# Side-chain swaps in a nanobody against bacterial 8-oxo-dGTP diphosphatase

The surface this nanobody covers on bacterial 8-oxo-dGTP diphosphatase consists of strands bearing nonpolar and charged side chains, flanking loops and a short stretch of helix. All structures and binding effects described here come from computation and still await testing in the laboratory.

Target sequence: MKHLHVTCAIIERDGLVLAAQRSAAMSLPLKWEFAGGKIDPGESPEECLRRELTEEMGIQIRVGKDLPAATYHYPEFAVTLHPFVCKIESGEIVLHEHAAIRWLPPEQLLDLDWAEADLPVIQSYLSSLAYDGAGSSSG

Starting nanobody: EVQLVESGGGLVQPGGSLTLSCAASGFTFSYAHLAWYRQAPGKKRELVAYIFSSGSTYYMKSVKGRFTISRDNAKNSVYLQMNSLRAEDTAVYYCAADFFRGLVQYWGQGTLVTVSS

Predicted complex (target, then binder):
């Protein structure tokens, strides 16, 4: 059984989150996603994300905390998606592959037409914020 | 072995119609998104029509209203009905199966459509 590993970057800036729209020429045309890609053999998830974001958008990112991975099972193979919260360290976004980007507050993320695989990632991200935002109990 | 086999291409006059068919084997068809791409000489391959595993569809602007993509999961087949054909539609048309936003893709060998007087 072939098992593939992919990463995605949830890039935060000034309380907003970066969403990227797949081009009309891509599979899943015009769907929204968190940018990322396939982890190559011998590559760490952080190395993969830095490489993918440089290639796709021309930016350098700092990779922060991970969120729960999601595994998608097909009869012939499986794919595990590894999400990370990231920040931009340098560079200005240039869209080499994507049709558009949007910076959205977290509560507006689900207003976009997301690729199905990204929906569990968004839910995990939103849950992580609600937990962190309420992380100080009454004590 | 994965196979995608296109058929139905040929020579047609402007304003004519063709139906392309693509028979698939070697993977679980109902899980796949299916697509037709085309490539004209000297041009980049471009997405023509896309049908999601859910049945939702997408069309490039220049073919919307003229082309219809459909799928038959029982026959493991995807179709492209092309109407009101124009010279600019001349290209090799490729059937593709897509999993996980393009991470795993399978491609046919293509079928030539020529629209000429």

Numbering runs sequentially along each chain, without an antibody scheme. Each candidate makes its swaps in the incumbent, the best nanobody so far, and is compared with it.

1. F27L and Y50M alter CDR1 and CDR2. F27 only grazes target E76, while Y50 lies against target S27, L28 and P29 and hydrogen-bonds to the L28 backbone. The candidate ranks worse. L27 still grazes E76, but M50 loses P29 and the hydrogen bond, making it the likelier cause, though the swaps are not separated.

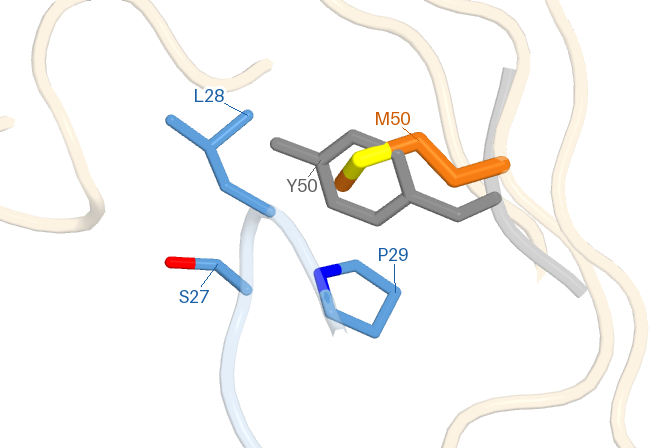
Y50M beside target S27, L28 and P29, with the old side chain gray, the new one orange and target residues blue. Dashes in these pictures mark polar contacts in a single prediction; the description keeps to bonds found in a majority of the models.

2. Y50L replaces the same tyrosine, and D98H changes a CDR3 residue resting on target S27. Together they are predicted to diminish binding. The complex cannot be modelled reliably, so contacts offer no explanation.

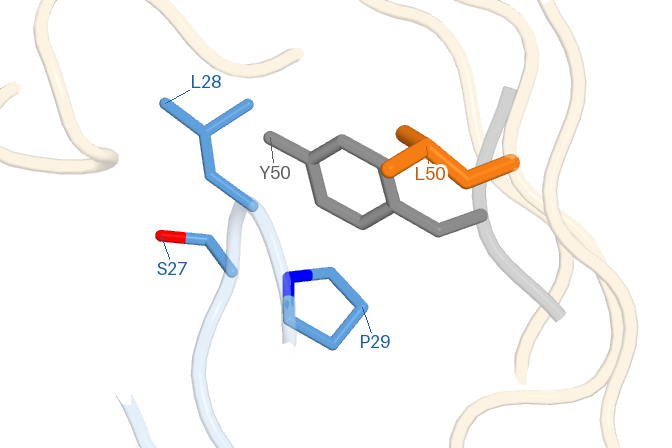
Y50L with target S27, L28 and P29.

3. V104I enlarges a CDR3 valine that touches target F77. This candidate ranks better and becomes the incumbent. Isoleucine keeps F77 and also reaches target L4, so its extra carbon probably fills space between these nonpolar side chains.

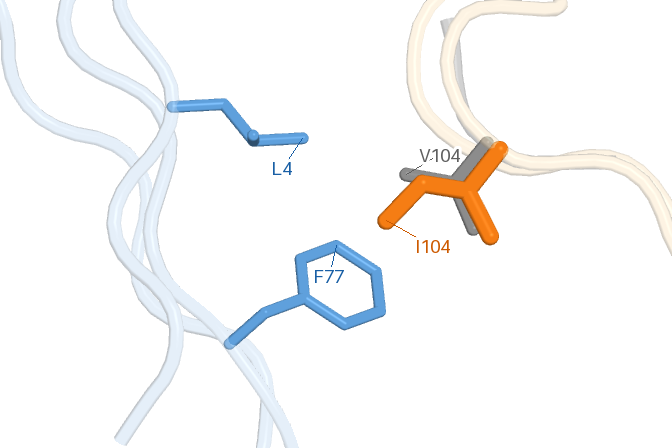
V104I near target L4 and F77.

4. Y50N puts a small amide in place of the ring spanning target S27, L28 and P29. It ranks far worse. N50 retains only P29, and binder T28 loses its hydrogen bonds to target E76. Tyrosine seems to suit this loop by combining a broad surface with the reach to bond to its backbone.

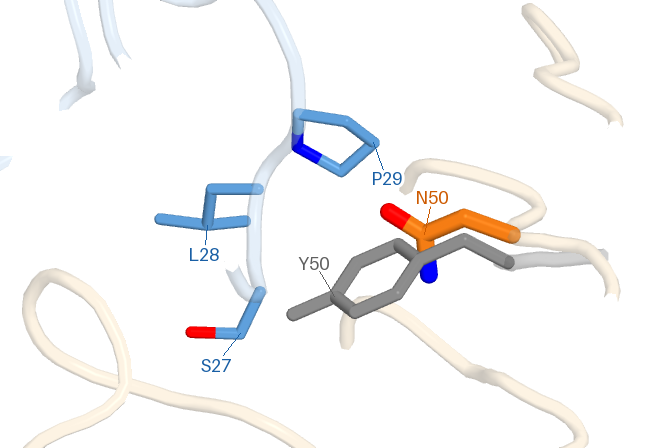
Y50N alongside target S27, L28 and P29.

5. S53K changes a CDR2 serine with no lasting target contact, and F99Y adds a hydroxyl to a CDR3 ring lying against target Y74 and F77. The pair is predicted to boost binding, and both are carried forward. K53 forms a salt bridge with target E116, while Y99 keeps the same partners. The new charge pair is a plausible cause, but it is not tested alone.

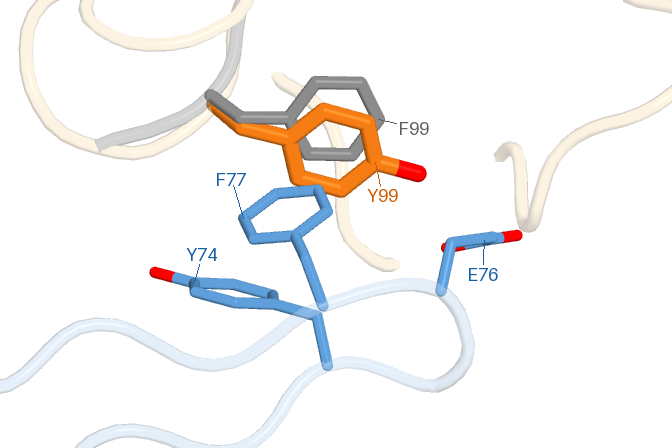
F99Y with target Y74, E76 and F77.

6. F100W and Y106G both fall in CDR3. F100 nestles among target V6, Y72, V79 and A117, whereas Y106 merely brushes target F77. The result ranks worse. W100 adds target Y74, G106 makes no stable contact, and binder L103 loses target V6 and K38. The larger ring may displace its neighbour, or glycine may loosen the loop.

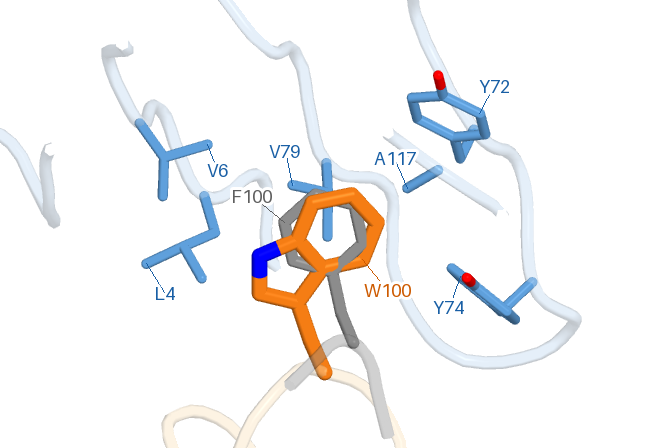
F100W among target L4, V6, Y72, Y74, V79 and A117.

7. I104Q introduces a polar side chain where isoleucine meets target L4 and F77. Predicted binding diminishes sharply. Glutamine keeps F77 and hydrogen-bonds to target K2, but gives up L4, and some CDR1 contacts also lapse. The new bond apparently cannot substitute for nonpolar packing.

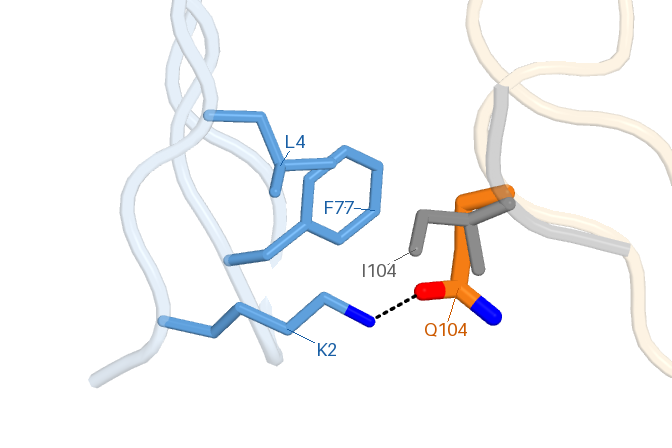
I104Q near target K2, L4 and F77.

8. R101K exchanges one positive CDR3 residue for another. R101 forms salt bridges with target E33 and D118, touches L28, and makes backbone hydrogen bonds to R22 and S27. The candidate ranks about the same, so arginine stays. Lysine preserves these interactions and adds packing on target E33 and A115, perhaps offset by its charge lying close to target R22.

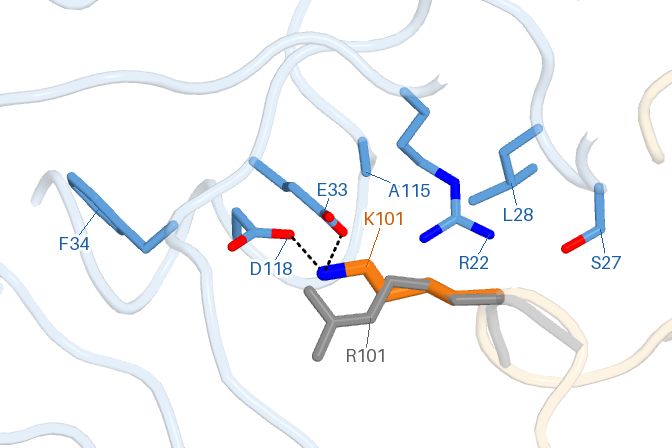
R101K with target R22, S27, L28, E33 and D118.

9. T28Y replaces a CDR1 threonine that touches target P75 and hydrogen-bonds to E76, while F52A removes a CDR2 ring from target L28 and K31. This combination ranks far worse. Y28 rests on P75 and E76 without the hydrogen bonds, and A52 falls out of contact. Either loss could be responsible.

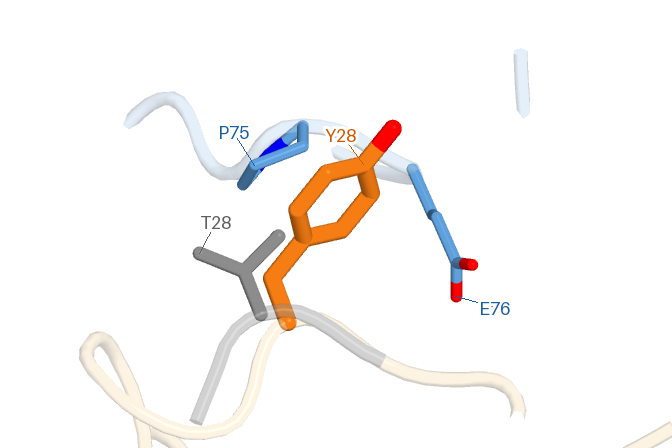
T28Y beside target P75 and E76.

10. R101N shortens and neutralizes the side chain paired with target E33 and D118. The swap is predicted to diminish binding. Asparagine keeps the backbone hydrogen bonds and the contact with target L28 but forms no salt bridge, which suggests that the charge itself matters.

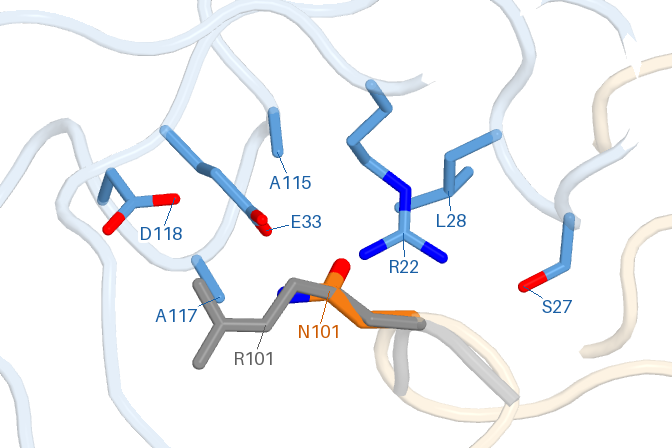
R101N near target R22, S27, L28, E33 and D118.

11. Y58F and Y99F each remove a hydroxyl. Y58, in CDR2, covers target A24, P29 and L30, and Y99 meets target Y74 and F77. The candidate ranks better and takes over as incumbent, restoring the original residue at 99. F58 keeps its partners, while F99 touches Y74 alone in this model. These contacts do not explain the gain.

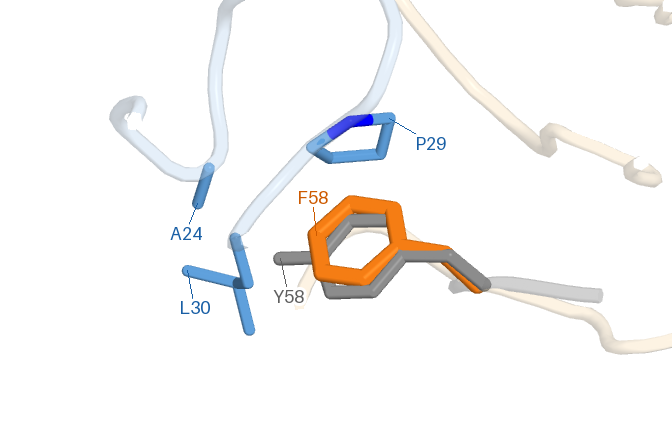
Y58F against target A24, P29 and L30.

12. H33F changes a CDR1 residue touching target L28, and R101M removes the charge facing target E33 and D118. The pair ranks far worse. F33 still touches L28, and M101 fits against target R22, L28, E33 and A115 without salt bridges. Lost charge pairing would agree with R101N, although H33F may contribute.

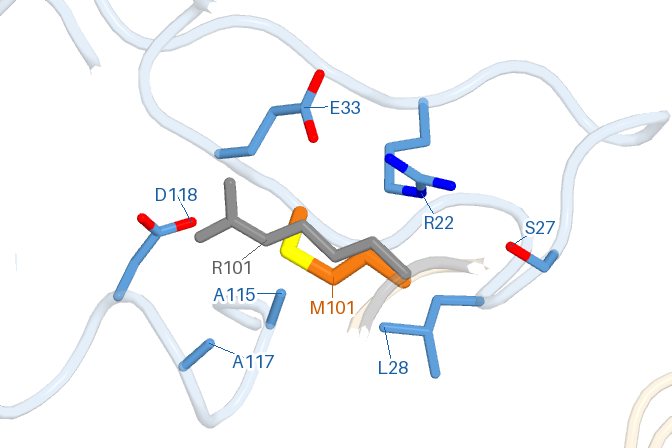
R101M among target R22, L28, E33, A115 and D118.

13. F58Y returns the hydroxyl to the ring on target A24, P29 and L30, and G102P replaces a CDR3 glycine whose backbone bonds to target S27. These swaps are predicted to diminish binding greatly, and no dependable arrangement of the complex emerges. Since earlier incumbents accommodate Y58, suspicion falls mainly on proline, which restricts the backbone and lacks an amide hydrogen.

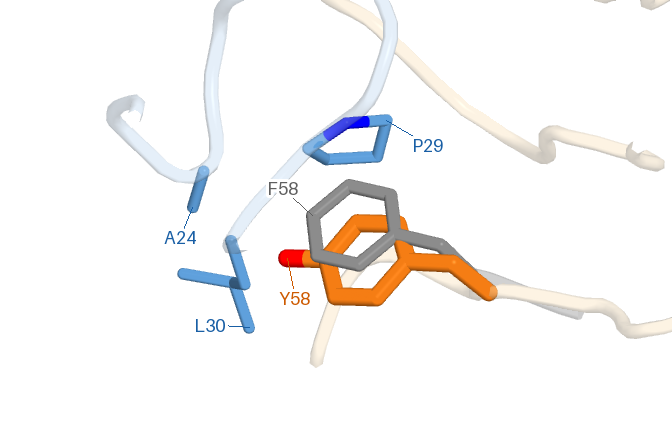
F58Y with target A24, P29 and L30.

14. F100N substitutes an amide for the ring that now contacts target V6, Y72, V79, L81 and A117. It ranks far worse. The nanobody's placement is too uncertain to read contacts from, but a small polar group presumably leaves this hydrophobic pocket poorly filled.

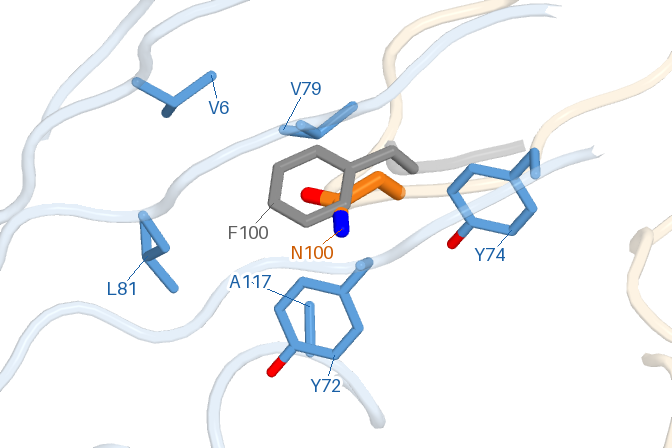
F100N among target V6, Y72, Y74, V79, L81 and A117.

15. F52E places an acid where phenylalanine leans on target L28, P29 and K31. The candidate ranks worse than the incumbent. E52 gains a salt bridge with K31 but loses the ring's packing, and binder H33 and R101 also part from target L28. Covering that leucine appears to be worth more than pairing with the lysine.

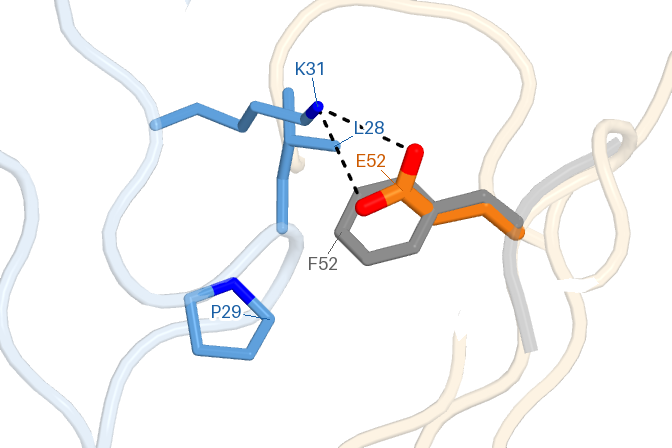
F52E beside target L28, P29 and K31.

16. R101K is tried in the present incumbent, where arginine lies against target R22 and L28, bonds through its backbone to S27 and pairs with E33 and D118. This time it ranks better and is kept. Lysine retains those contacts and adds a backbone hydrogen bond to R22, without the close approach of like charges seen in candidate 8. That may explain the difference, though any link to the intervening swaps at 58 and 99 is unclear.

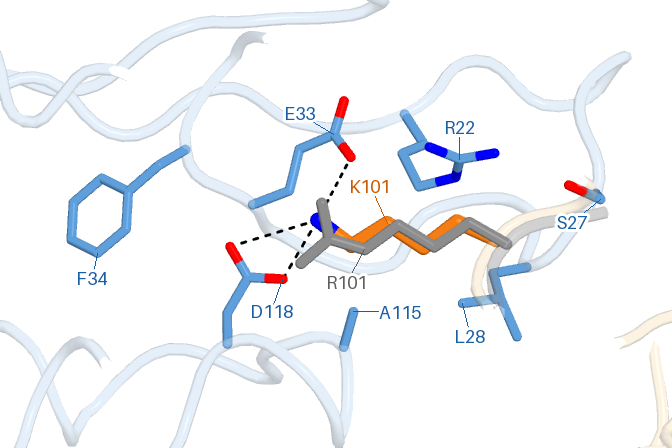
R101K alongside target R22, S27, L28, E33 and D118.

17. F99L and K101L replace the ring on target Y74 and F77 and the charge paired with target E33 and D118. The candidate ranks far worse. L99 has no persistent contact, L101 shifts to target Y72, Y74 and A117, and binder F100 loses target V6. CDR3 seems to settle differently without the ring and the charge, whose separate roles are unresolved here.

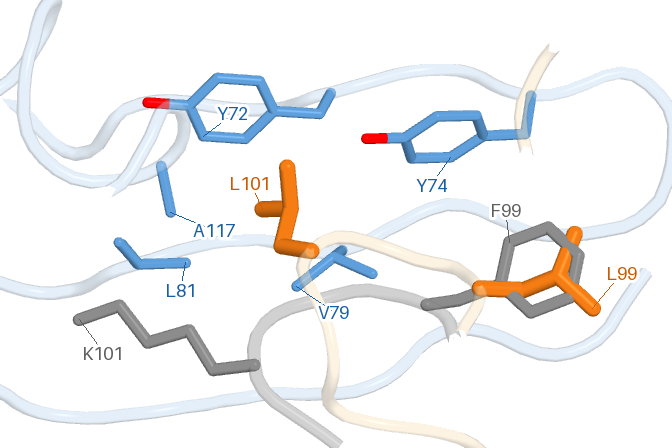
K101L and F99L, with the old binder laid onto the new pose, near target Y72, Y74, V79, L81 and A117.

18. F58H changes the ring covering target A24, P29 and L30, and I104V trims the side chain touching target L4 and F77. The ranking is essentially unchanged, and the incumbent stands. H58 keeps its partners and adds a hydrogen bond to the A24 backbone, while V104 loses L4. Given candidate 3, a gain at 58 may be cancelling a loss at 104.

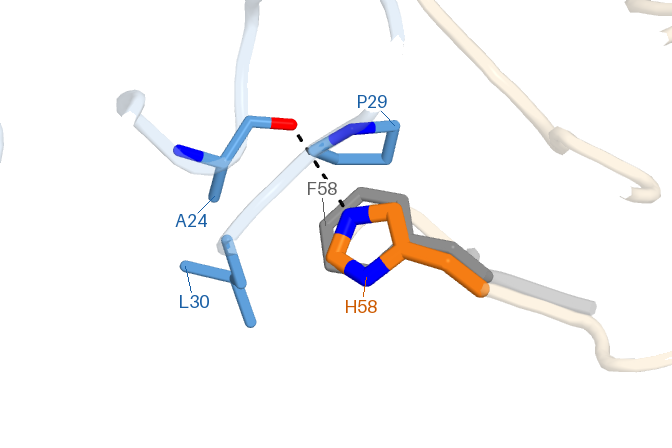
F58H against target A24, P29 and L30.

The best design overall is candidate 16, which differs from the start by S53K, Y58F, R101K and V104I. It ranks far better than the starting nanobody, and its interface is predicted with confidence.

Final nanobody: EVQLVESGGGLVQPGGSLTLSCAASGFTFSYAHLAWYRQAPGKKRELVAYIFKSGSTFYMKSVKGRFTISRDNAKNSVYLQMNSLRAEDTAVYYCAADFFKGLIQYWGQGTLVTVSS

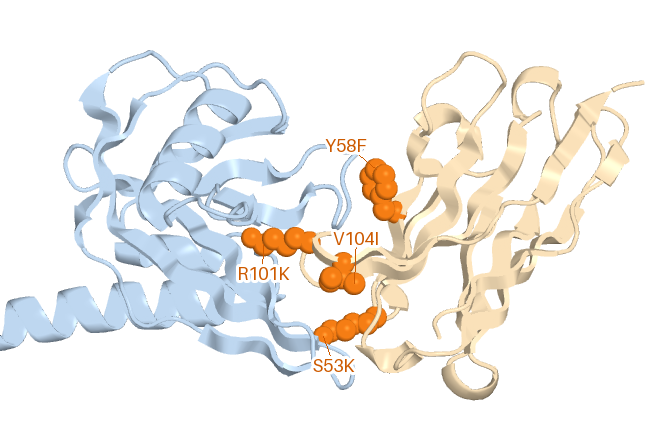
The whole final complex, with the target pale blue, the binder pale orange and side chains that differ from the start as orange spheres.

Against this target, the predictions favor a CDR3 that combines nonpolar packing with a positive charge. Phenylalanine at 100 suits the pocket around target V6, Y72 and V79, and isoleucine at 104 spans target L4 and F77. Position 101 calls for lysine or arginine to meet target E33 and D118, with lysine preferred in the final setting. An aromatic ring at 99 and glycine at 102 also appear useful, on the evidence of paired swaps.

In CDR2, the predictions favor tyrosine at 50 and phenylalanine at 52 over the target loop around L28, with a ring at 58 beside them and probably lysine at 53 opposite target E116. They disfavor a neutral residue at 101, polar replacements at 52, 100 or 104, and smaller side chains at 50, and they cast doubt on tryptophan at 100 and proline at 102. As F52E and I104Q suggest, a new salt bridge or hydrogen bond is a poor trade here when it displaces a well-packed hydrophobic side chain.